Q: The target is General stress protein 18, possibly a single domain of it: MTENANQNAPLTGKTVAFLATNGVEQVELTSPWEAVIAAGATPVLVSPESGTITAMQSDWDHGESFDVNTTVKDAKAEDFDGLVMPGGTLNADAMRVNKDAQAFVRAFFEQHKPVAAICHAPWTLIEAGVVEGRRLTSYPSLKTDLKNAGAQWVDEEVVVDNGLTTSRSPDDLDAFNAKVVEELSEGKHEDQTA

The starting design is a minibinder of 91 residues: GRLKAAYVLLRYLQFALTAAQAKKYSPALTEVVVDLFMEDEKAAEWTKDKENRKKMAEKFKKFVKENEDIDPNSEEFKEKFRAFMKEVMSQ

Predicted structure:
């Protein structure tokens, strides 16, 4: 029992990577970011860009700009306890072809660490080669892509498969955030592999 | 509520840091901001204005640089950071 931790800090001492670039769906970055802060973790924005990235809101409107904490080229998965991948169509489309991002993502699976992805973010999981045989969800437009990549796609607000947490869209964020915190609190999953 | 406002402000502060600084400073920042916001409803009201959050983050970058030789986990740092926040919010 922890006296202070029960005041809702189950992630004290943990550092969480958020992988995003220009076009990230703003609420899919900020909502889980605030949730991990509330649980006691230190979130870190990792991006292919140095400097700043600009978010989108509902794919049509520019959102806020965010300072990047470290580039994906410089980041090392071993320095983080878990990974969160927000969506946004432009973000995910650019991210999925970035070789450094693919390698960074894959390293979390190789190290048995929790990974969470929402909306279009699973495009990058496909490219990283980590979805075959997994039960997961995503923004619905990725269903066929994920099935063709060997995943078992299901239409649920949150799916957890051996340390991989997935959700569909901003409406799922409450469930997504709760599972992100839960999975990070549990730590490594031996069955979480590339 | 007040906790939500605190976490929103913390997000602005944490984006202002490098990855190394975020790891080093975030526990102390979280403690002080949460404590302050739970004590003072005016802090939450002040934070509702996005320009105020941006102002805090900008001044915070300077604060960190000016206090880089102080252990962020020390009571000295926490007291200085609390005073810094109160001063910025009073402007």
């Amino acid at each position: 029992m922890t006296e202070n931790a029960n005041q809702n800090a189950p992630l004290t001492g943990k550092t969480v990577a958020f992988l995003a670039t220009n076009g990230v769906e703003q609420v899919e970055l900020t909502s889980p970011w605030e949730a991990v802060i509330a649980a006691g973790a230190t979130p870190v924005l990792v991006s292919p860009e140095s400097g700043t990235i600009t978010a989108m809101q509902s794919d049509w409107d520019h959102g806020e700009s965010f300072d990047v904490n470290t580039t994906v080229k410089d980041a090392k998965a071993e320095d983080f306890d878990g990974l969160v991948m927000p969506g946004g169509t432009l973000n995910a489309d650019a991210m999925r072809v970035n070789k450094d991002a693919q390698a960074f993502v894959r390293a979390f699976f190789e190290q048995h660490k929790p990974v969470a992805a929402i909306c279009h973010a699973p495009w990058t999981l496909i490219e990283a080669g980590v979805v075959e045989g997994r039960r997961l969800t995503s923004y619905p437009s990725l269903k066929t892509d994920l099935k063709n990549a060997g995943a078992q796609w299901v239409d649920e607000e949150v799916v957890v498969d051996n340390g991989l947490t997935t959700s569909r869209s901003p409406d799922d964020l409450d469930a997504f955030n709760a599972k992100v915190v839960e999975e990070l609190s549990e730590g490594k999953h031996e069955d979480q592999t590339a | 509520g007040r906790l939500k406002a605190a976490y929103v402000l913390l997000r602005y502060l944490q984006f202002a840091l490098t990855a190394a600084q975020a790891k080093k400073y975030s526990p102390a920042l979280t403690e002080v901001v949460v404590d302050l916001f739970m004590e003072d409803e005016k802090a939450a009201e002040w934070t509702k204005d996005k320009e105020n959050r941006k102002k805090m983050a900008e001044k915070f970058k300077k604060f960190v640089k000016e206090n880089e030789d102080i252990d962020p986990n020390s009571e000295e740092f926490k007291e200085k950071f609390r005073a810094f926040m109160k001063e910025v919010m009073s402007q």

A: Every effect described here is computed from predicted structures, and neither the structures nor the outcomes have been confirmed by experiment.

Q: What does S26N do in the binder's second helix?

A: The predicted effect is negative. The binder's Ser26 rests against Thr42, on a strand of the target, whereas the asparagine design cannot be placed reliably. The longer amide may fit less easily than a small hydroxyl, though that is only an inference. The starting design remains the running best.

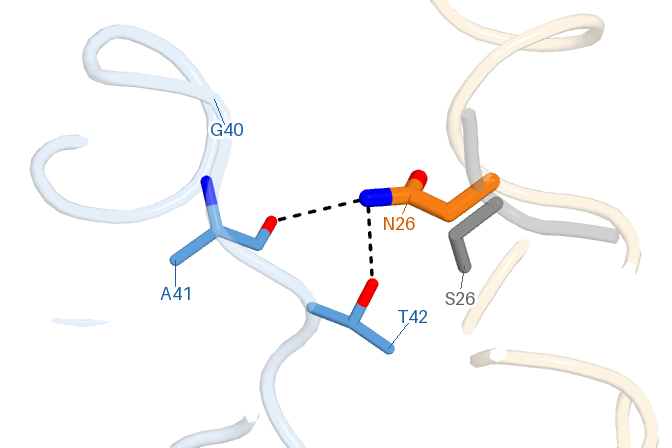
S26N near the target's Ala41 and Thr42, with the old side chain in gray, the new one in orange and target residues in blue. Throughout, dashed lines are the polar contacts of just the one model drawn; the description keeps to bonds found in a majority of the models.

Q: What about R11L, in the first helix?

A: It comes out far behind in the prediction. The binder's Arg11 lies along Thr30, Trp33 and Glu34 of a target helix and forms a salt bridge with Glu34. Leucine can offer hydrophobic contact but no charge, and the binder's position becomes uncertain. In this sequence, it apparently cannot make up for what arginine supplies.

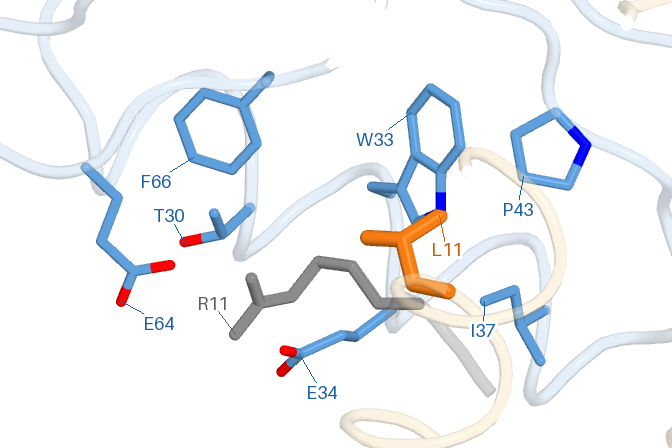
R11L laid onto the earlier design's pose, with the target's Thr30, Trp33, Glu34 and Phe66.

Q: How does V8F fare, in the same helix?

A: It underperforms badly in silico. The binder's Val8 only grazes the target's Glu34, and with phenylalanine no dependable complex emerges. So light a contact does not explain the loss, although a large ring could crowd the interface or the binder's own helices.

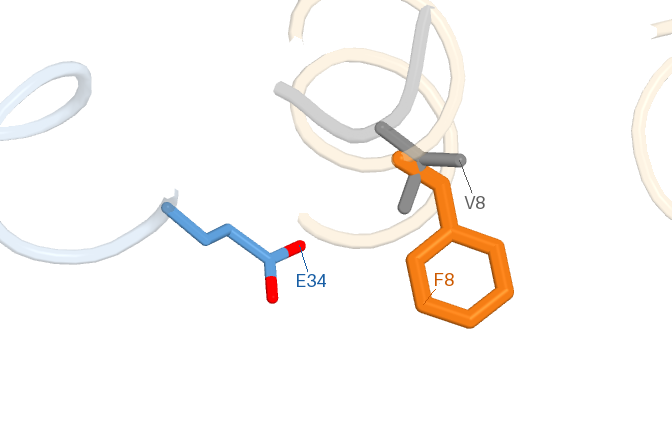
V8F beside the target's Glu34.

Q: And Y7V, one position earlier?

A: The modelled interface is essentially unchanged. The binder's Tyr7 sits against the target's Glu34, Ile37 and Ala38, and valine reaches the same residues. That suggests a modest nonpolar surface is enough here, without the ring or hydroxyl. The running best keeps tyrosine.

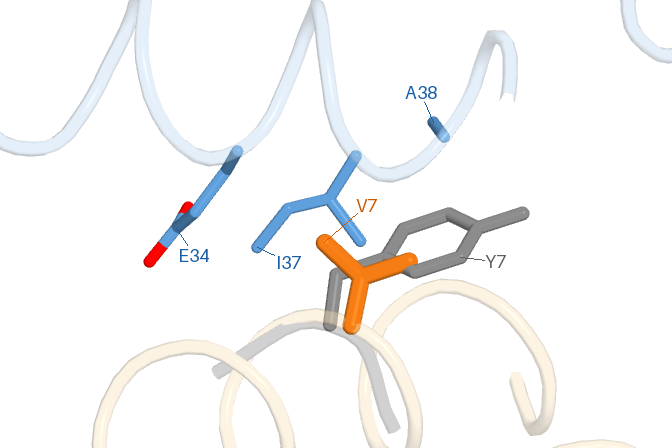
Y7V with the target's Glu34, Ile37 and Ala38.

Q: What happens with K50E, in the fourth helix?

A: This substitution is predicted to impair binding. The binder's Lys50 leans on the target's Glu64, while the glutamate design has no trustworthy placement. Putting a negative charge beside another is a plausible cause, which need not mean that lysine itself is required.

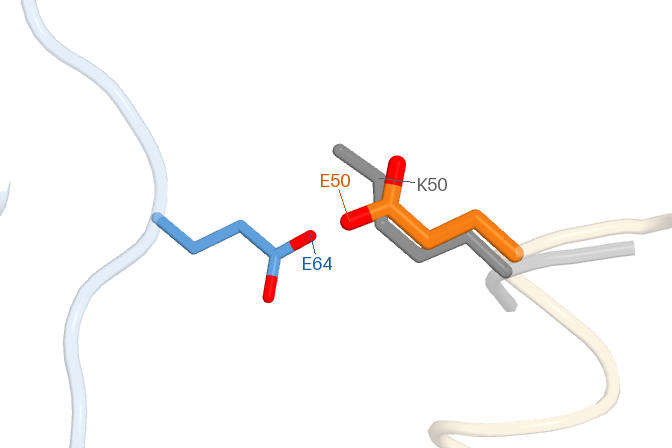
K50E beside the target's Glu64.

Q: Back in the first helix, what does F15V do?

A: The modelled interface deteriorates sharply. The binder's Phe15 nestles among the target's Trp33, Leu45 and Phe66, a hydrophobic patch spanning helix and strands. With valine, the prediction settles on no clear arrangement. Its short, branched side chain probably cannot reach far enough to cover that patch.

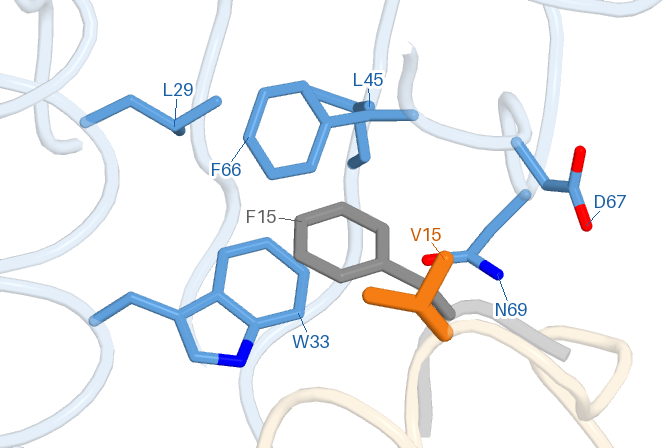
F15V with the target's Leu29, Trp33, Leu45 and Phe66.

Q: What is the effect of A19K, in the second helix?

A: The predicted effect is strongly negative. The binder's Ala19 lies against Asn69 and Thr70 in a target loop, and its backbone hydrogen-bonds to that of Asn69. The lysine design has no reliable docking position. Backbone pairing needs a close approach, which a long, charged side chain may obstruct.

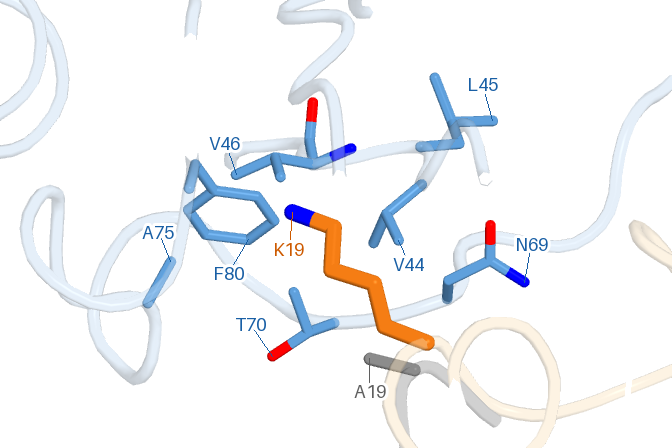
A19K laid onto the earlier design's pose, with the target's Val44, Leu45, Asn69 and Thr70.

Q: How do F15Y+K50R work together?

A: The pair falls far behind in the prediction. The binder's Phe15 contacts the target's Trp33, Leu45 and Phe66, and its Lys50 contacts Glu64, but the new contacts cannot be read with confidence. Tyrosine may push a hydroxyl into a nonpolar patch, and arginine keeps the charge in a bulkier form. Neither can be blamed separately.

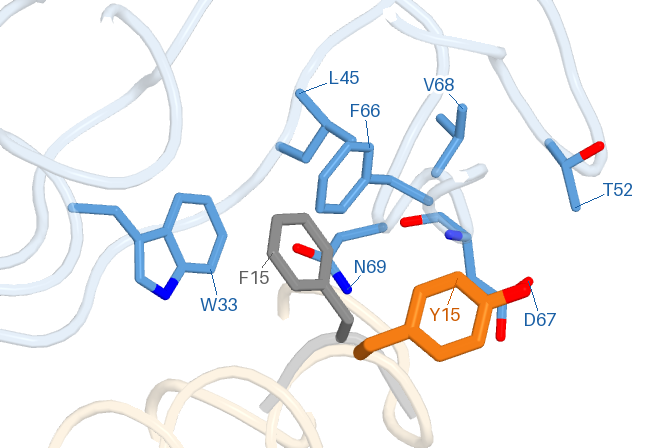
F15Y laid onto the earlier design's pose, with the target's Trp33, Leu45, Phe66 and Asn69.

Q: And Q14R+A16E, near the end of the first helix?

A: This design underperforms by a wide margin in silico. The binder's Gln14 hydrogen-bonds to the target's Trp33, touches Ile37 and Pro43, and bonds through its backbone to Asn69, while the binder's Ala16 just brushes Asp67. After the change, the binding geometry is unresolved. Arginine might be too large for its site, or glutamate might repel Asp67, and the pair does not distinguish these.

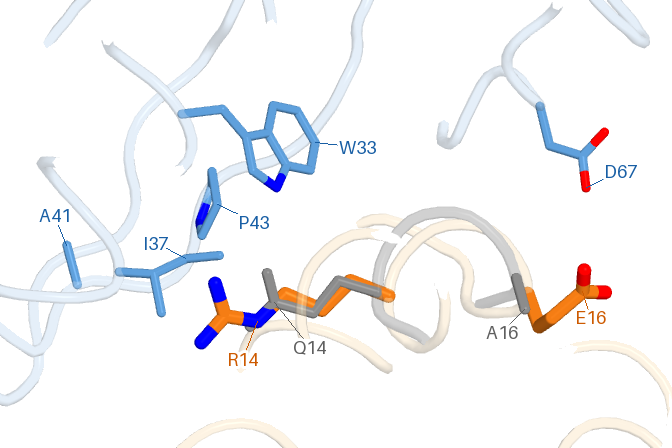
Q14R+A16E laid onto the earlier design's pose, with the target's Trp33, Ile37, Pro43 and Asp67.

Q: What about Q14T+K50V?

A: The modelled interface improves greatly, and this design becomes the running best. The binder's Thr14 keeps the hydrogen bond to the target's Trp33 and the backbone bond to Asn69, and now rests on Trp33 instead of Ile37 and Pro43. Val50 gives up the lysine's contact with Glu64 and finds no consistent partner, and the binder's Tyr7 loses touch with Ile37. A shorter residue at 14 may let the helix sit more snugly, but the gain cannot be assigned to either substitution alone.

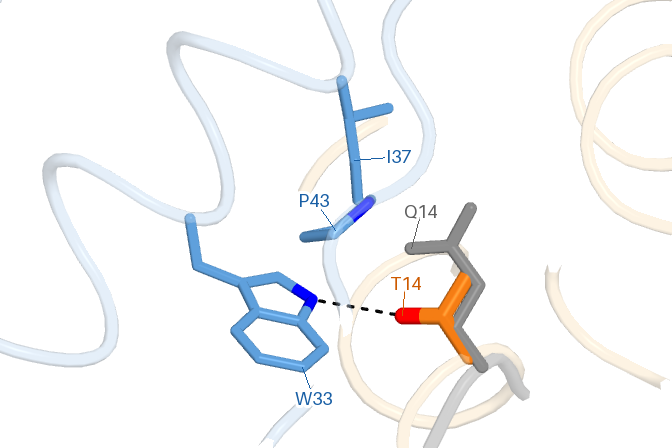
Q14T with the target's Trp33, Ile37 and Pro43.

Q: On that running best, what does F15M do?

A: It is predicted to improve binding, and it is carried forward. In the preceding design, the binder's Phe15 touches the target's Leu29, Trp33, Leu45 and Phe66, with a backbone hydrogen bond to Asn69. Methionine keeps Leu29, Trp33 and Phe66 but loses Leu45 and that bond, while the binder's Ser26 gains a hydrogen bond to the target's Thr42. A flexible hydrophobic chain, with the reach that valine lacks, may adapt to the patch better than a rigid ring.

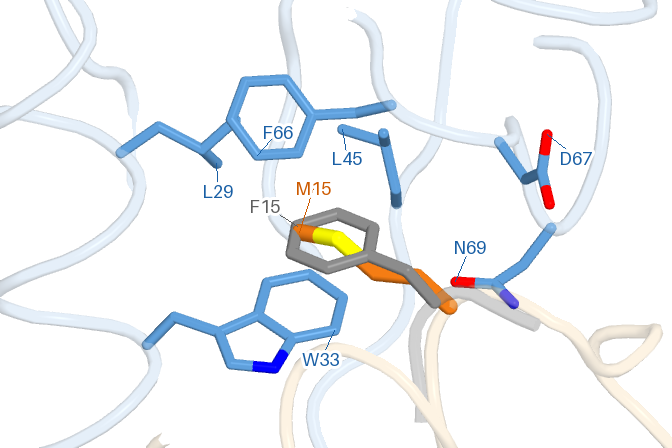
F15M with the target's Leu29, Trp33, Leu45 and Phe66.

Q: How does V50T compare?

A: It comes out about level in the prediction, so valine stays. The binder's Val50 is at most in glancing contact with the target's Glu64, and threonine makes no lasting contact. Small, uncharged side chains of similar shape seem interchangeable at this peripheral position.

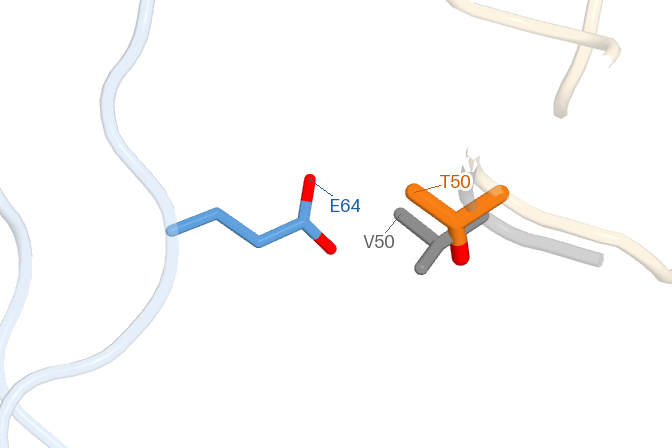
V50T near the target's Glu64.

Q: What does L10Y do in the first helix?

A: The predicted effect is heavily negative, and leucine is retained. The binder's Leu10 lies against the target's Ile37, and so does tyrosine, so the contacts do not account for the drop. A larger, more polar ring may simply fit that aliphatic surface less well.

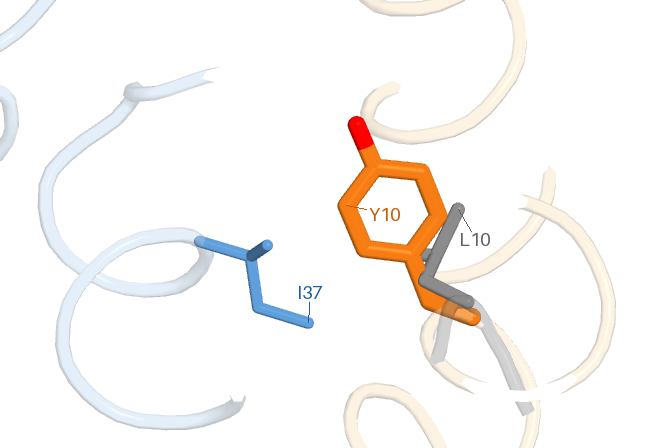
L10Y against the target's Ile37.

Q: And R11K?

A: It is predicted to impair binding severely, leaving the running best as it is. The binder's Arg11 still runs along the target's Thr30, Trp33 and Glu34, with its salt bridge to Glu34, but the lysine design cannot be positioned with any certainty. Positive charge alone is apparently insufficient. Lysine lacks arginine's broad, flat end, which may matter beside a tryptophan.

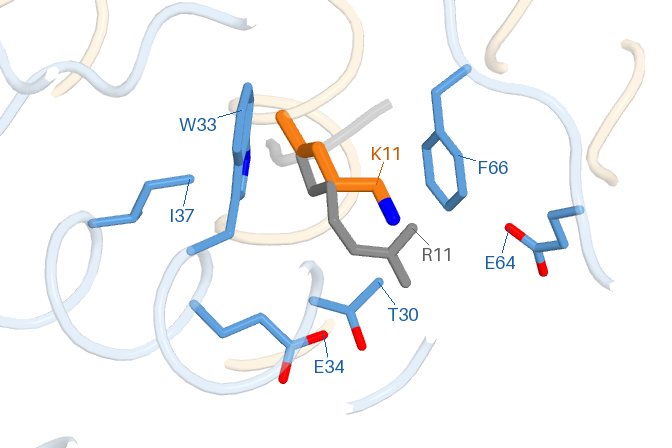
R11K with the target's Thr30, Trp33, Glu34 and Phe66.

Q: What does R11L do now, alongside Q14T+F15M+K50V?

A: Here it outperforms the running best in silico and takes its place. The binder's Leu11 gives up the arginine's contact and salt bridge with the target's Glu34, keeps Thr30 and Trp33, and adds Phe66. Elsewhere, the binder's Thr14 trades its hydrogen bond to Trp33 for close packing against it, and the binder's Arg53 gains a salt bridge to the target's Glu64.

The same substitution falls far behind in the starting design, so its predicted value depends on the surrounding sequence. The neighboring Thr14 and Met15 may let leucine join their nonpolar contact around Trp33, though which earlier change matters is not isolated.

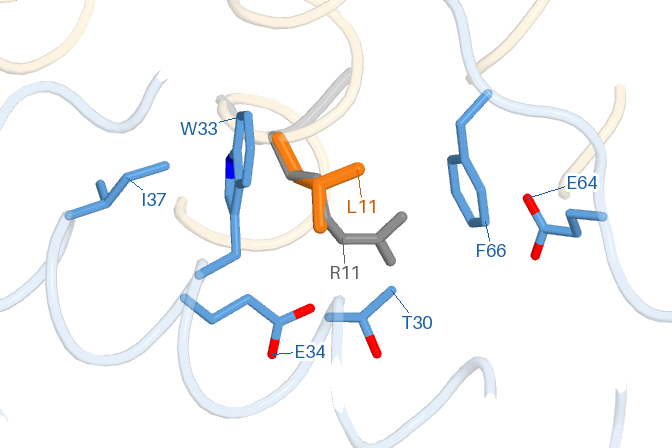
R11L with the target's Thr30, Trp33, Glu34 and Phe66.

Q: Which design is best overall?

A: The one carrying R11L+Q14T+F15M+K50V, which comes out far ahead of the start and has a confidently predicted interface. Its sequence is: GRLKAAYVLLLYLTMALTAAQAKKYSPALTEVVVDLFMEDEKAAEWTKDVENRKKMAEKFKKFVKENEDIDPNSEEFKEKFRAFMKEVMSQ

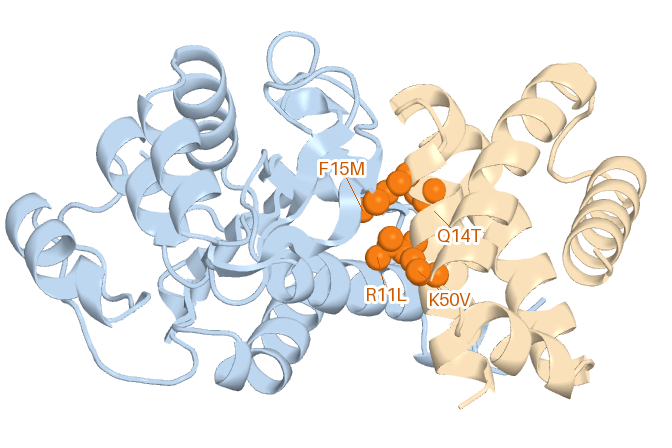
The whole final complex, with the target in pale blue, the binder in pale orange and side chains that differ from the start as orange spheres.

Q: What does this target want from a binder?

A: The predictions favor a helix that covers the target's Trp33 and the nearby Leu29, Thr30 and Phe66. On the binder, that means a long, flexible hydrophobic residue at 15, compact threonine at 14 (tested only together with K50V) and, in that setting, leucine at 11. Leucine at 10 suits the target's Ile37, while position 7 accepts tyrosine or valine. Small residues appear to suit 19 and 26, where the binder approaches the target's Asn69 and Thr42, and the backbones of binder residues 14, 17 and 19 all hydrogen-bond to Asn69.

Around this center, the binder's Lys4, Arg53 and Lys61 form modelled salt bridges with the target's Glu34, Glu64 and Asp67, respectively, and its Tyr12 hydrogen-bonds to Glu64. The binder's Glu58 sits near the like-charged Asp67. None of these binder positions is tested by substitution. Position 50 does well with a small, uncharged residue.

The predictions disfavor aromatic bulk at 8 and 10, lysine at 11 and 19, valine at 15, asparagine at 26 and glutamate at 50. They also caution against discarding a substitution for good, since leucine at 11 is favored only once other positions have changed.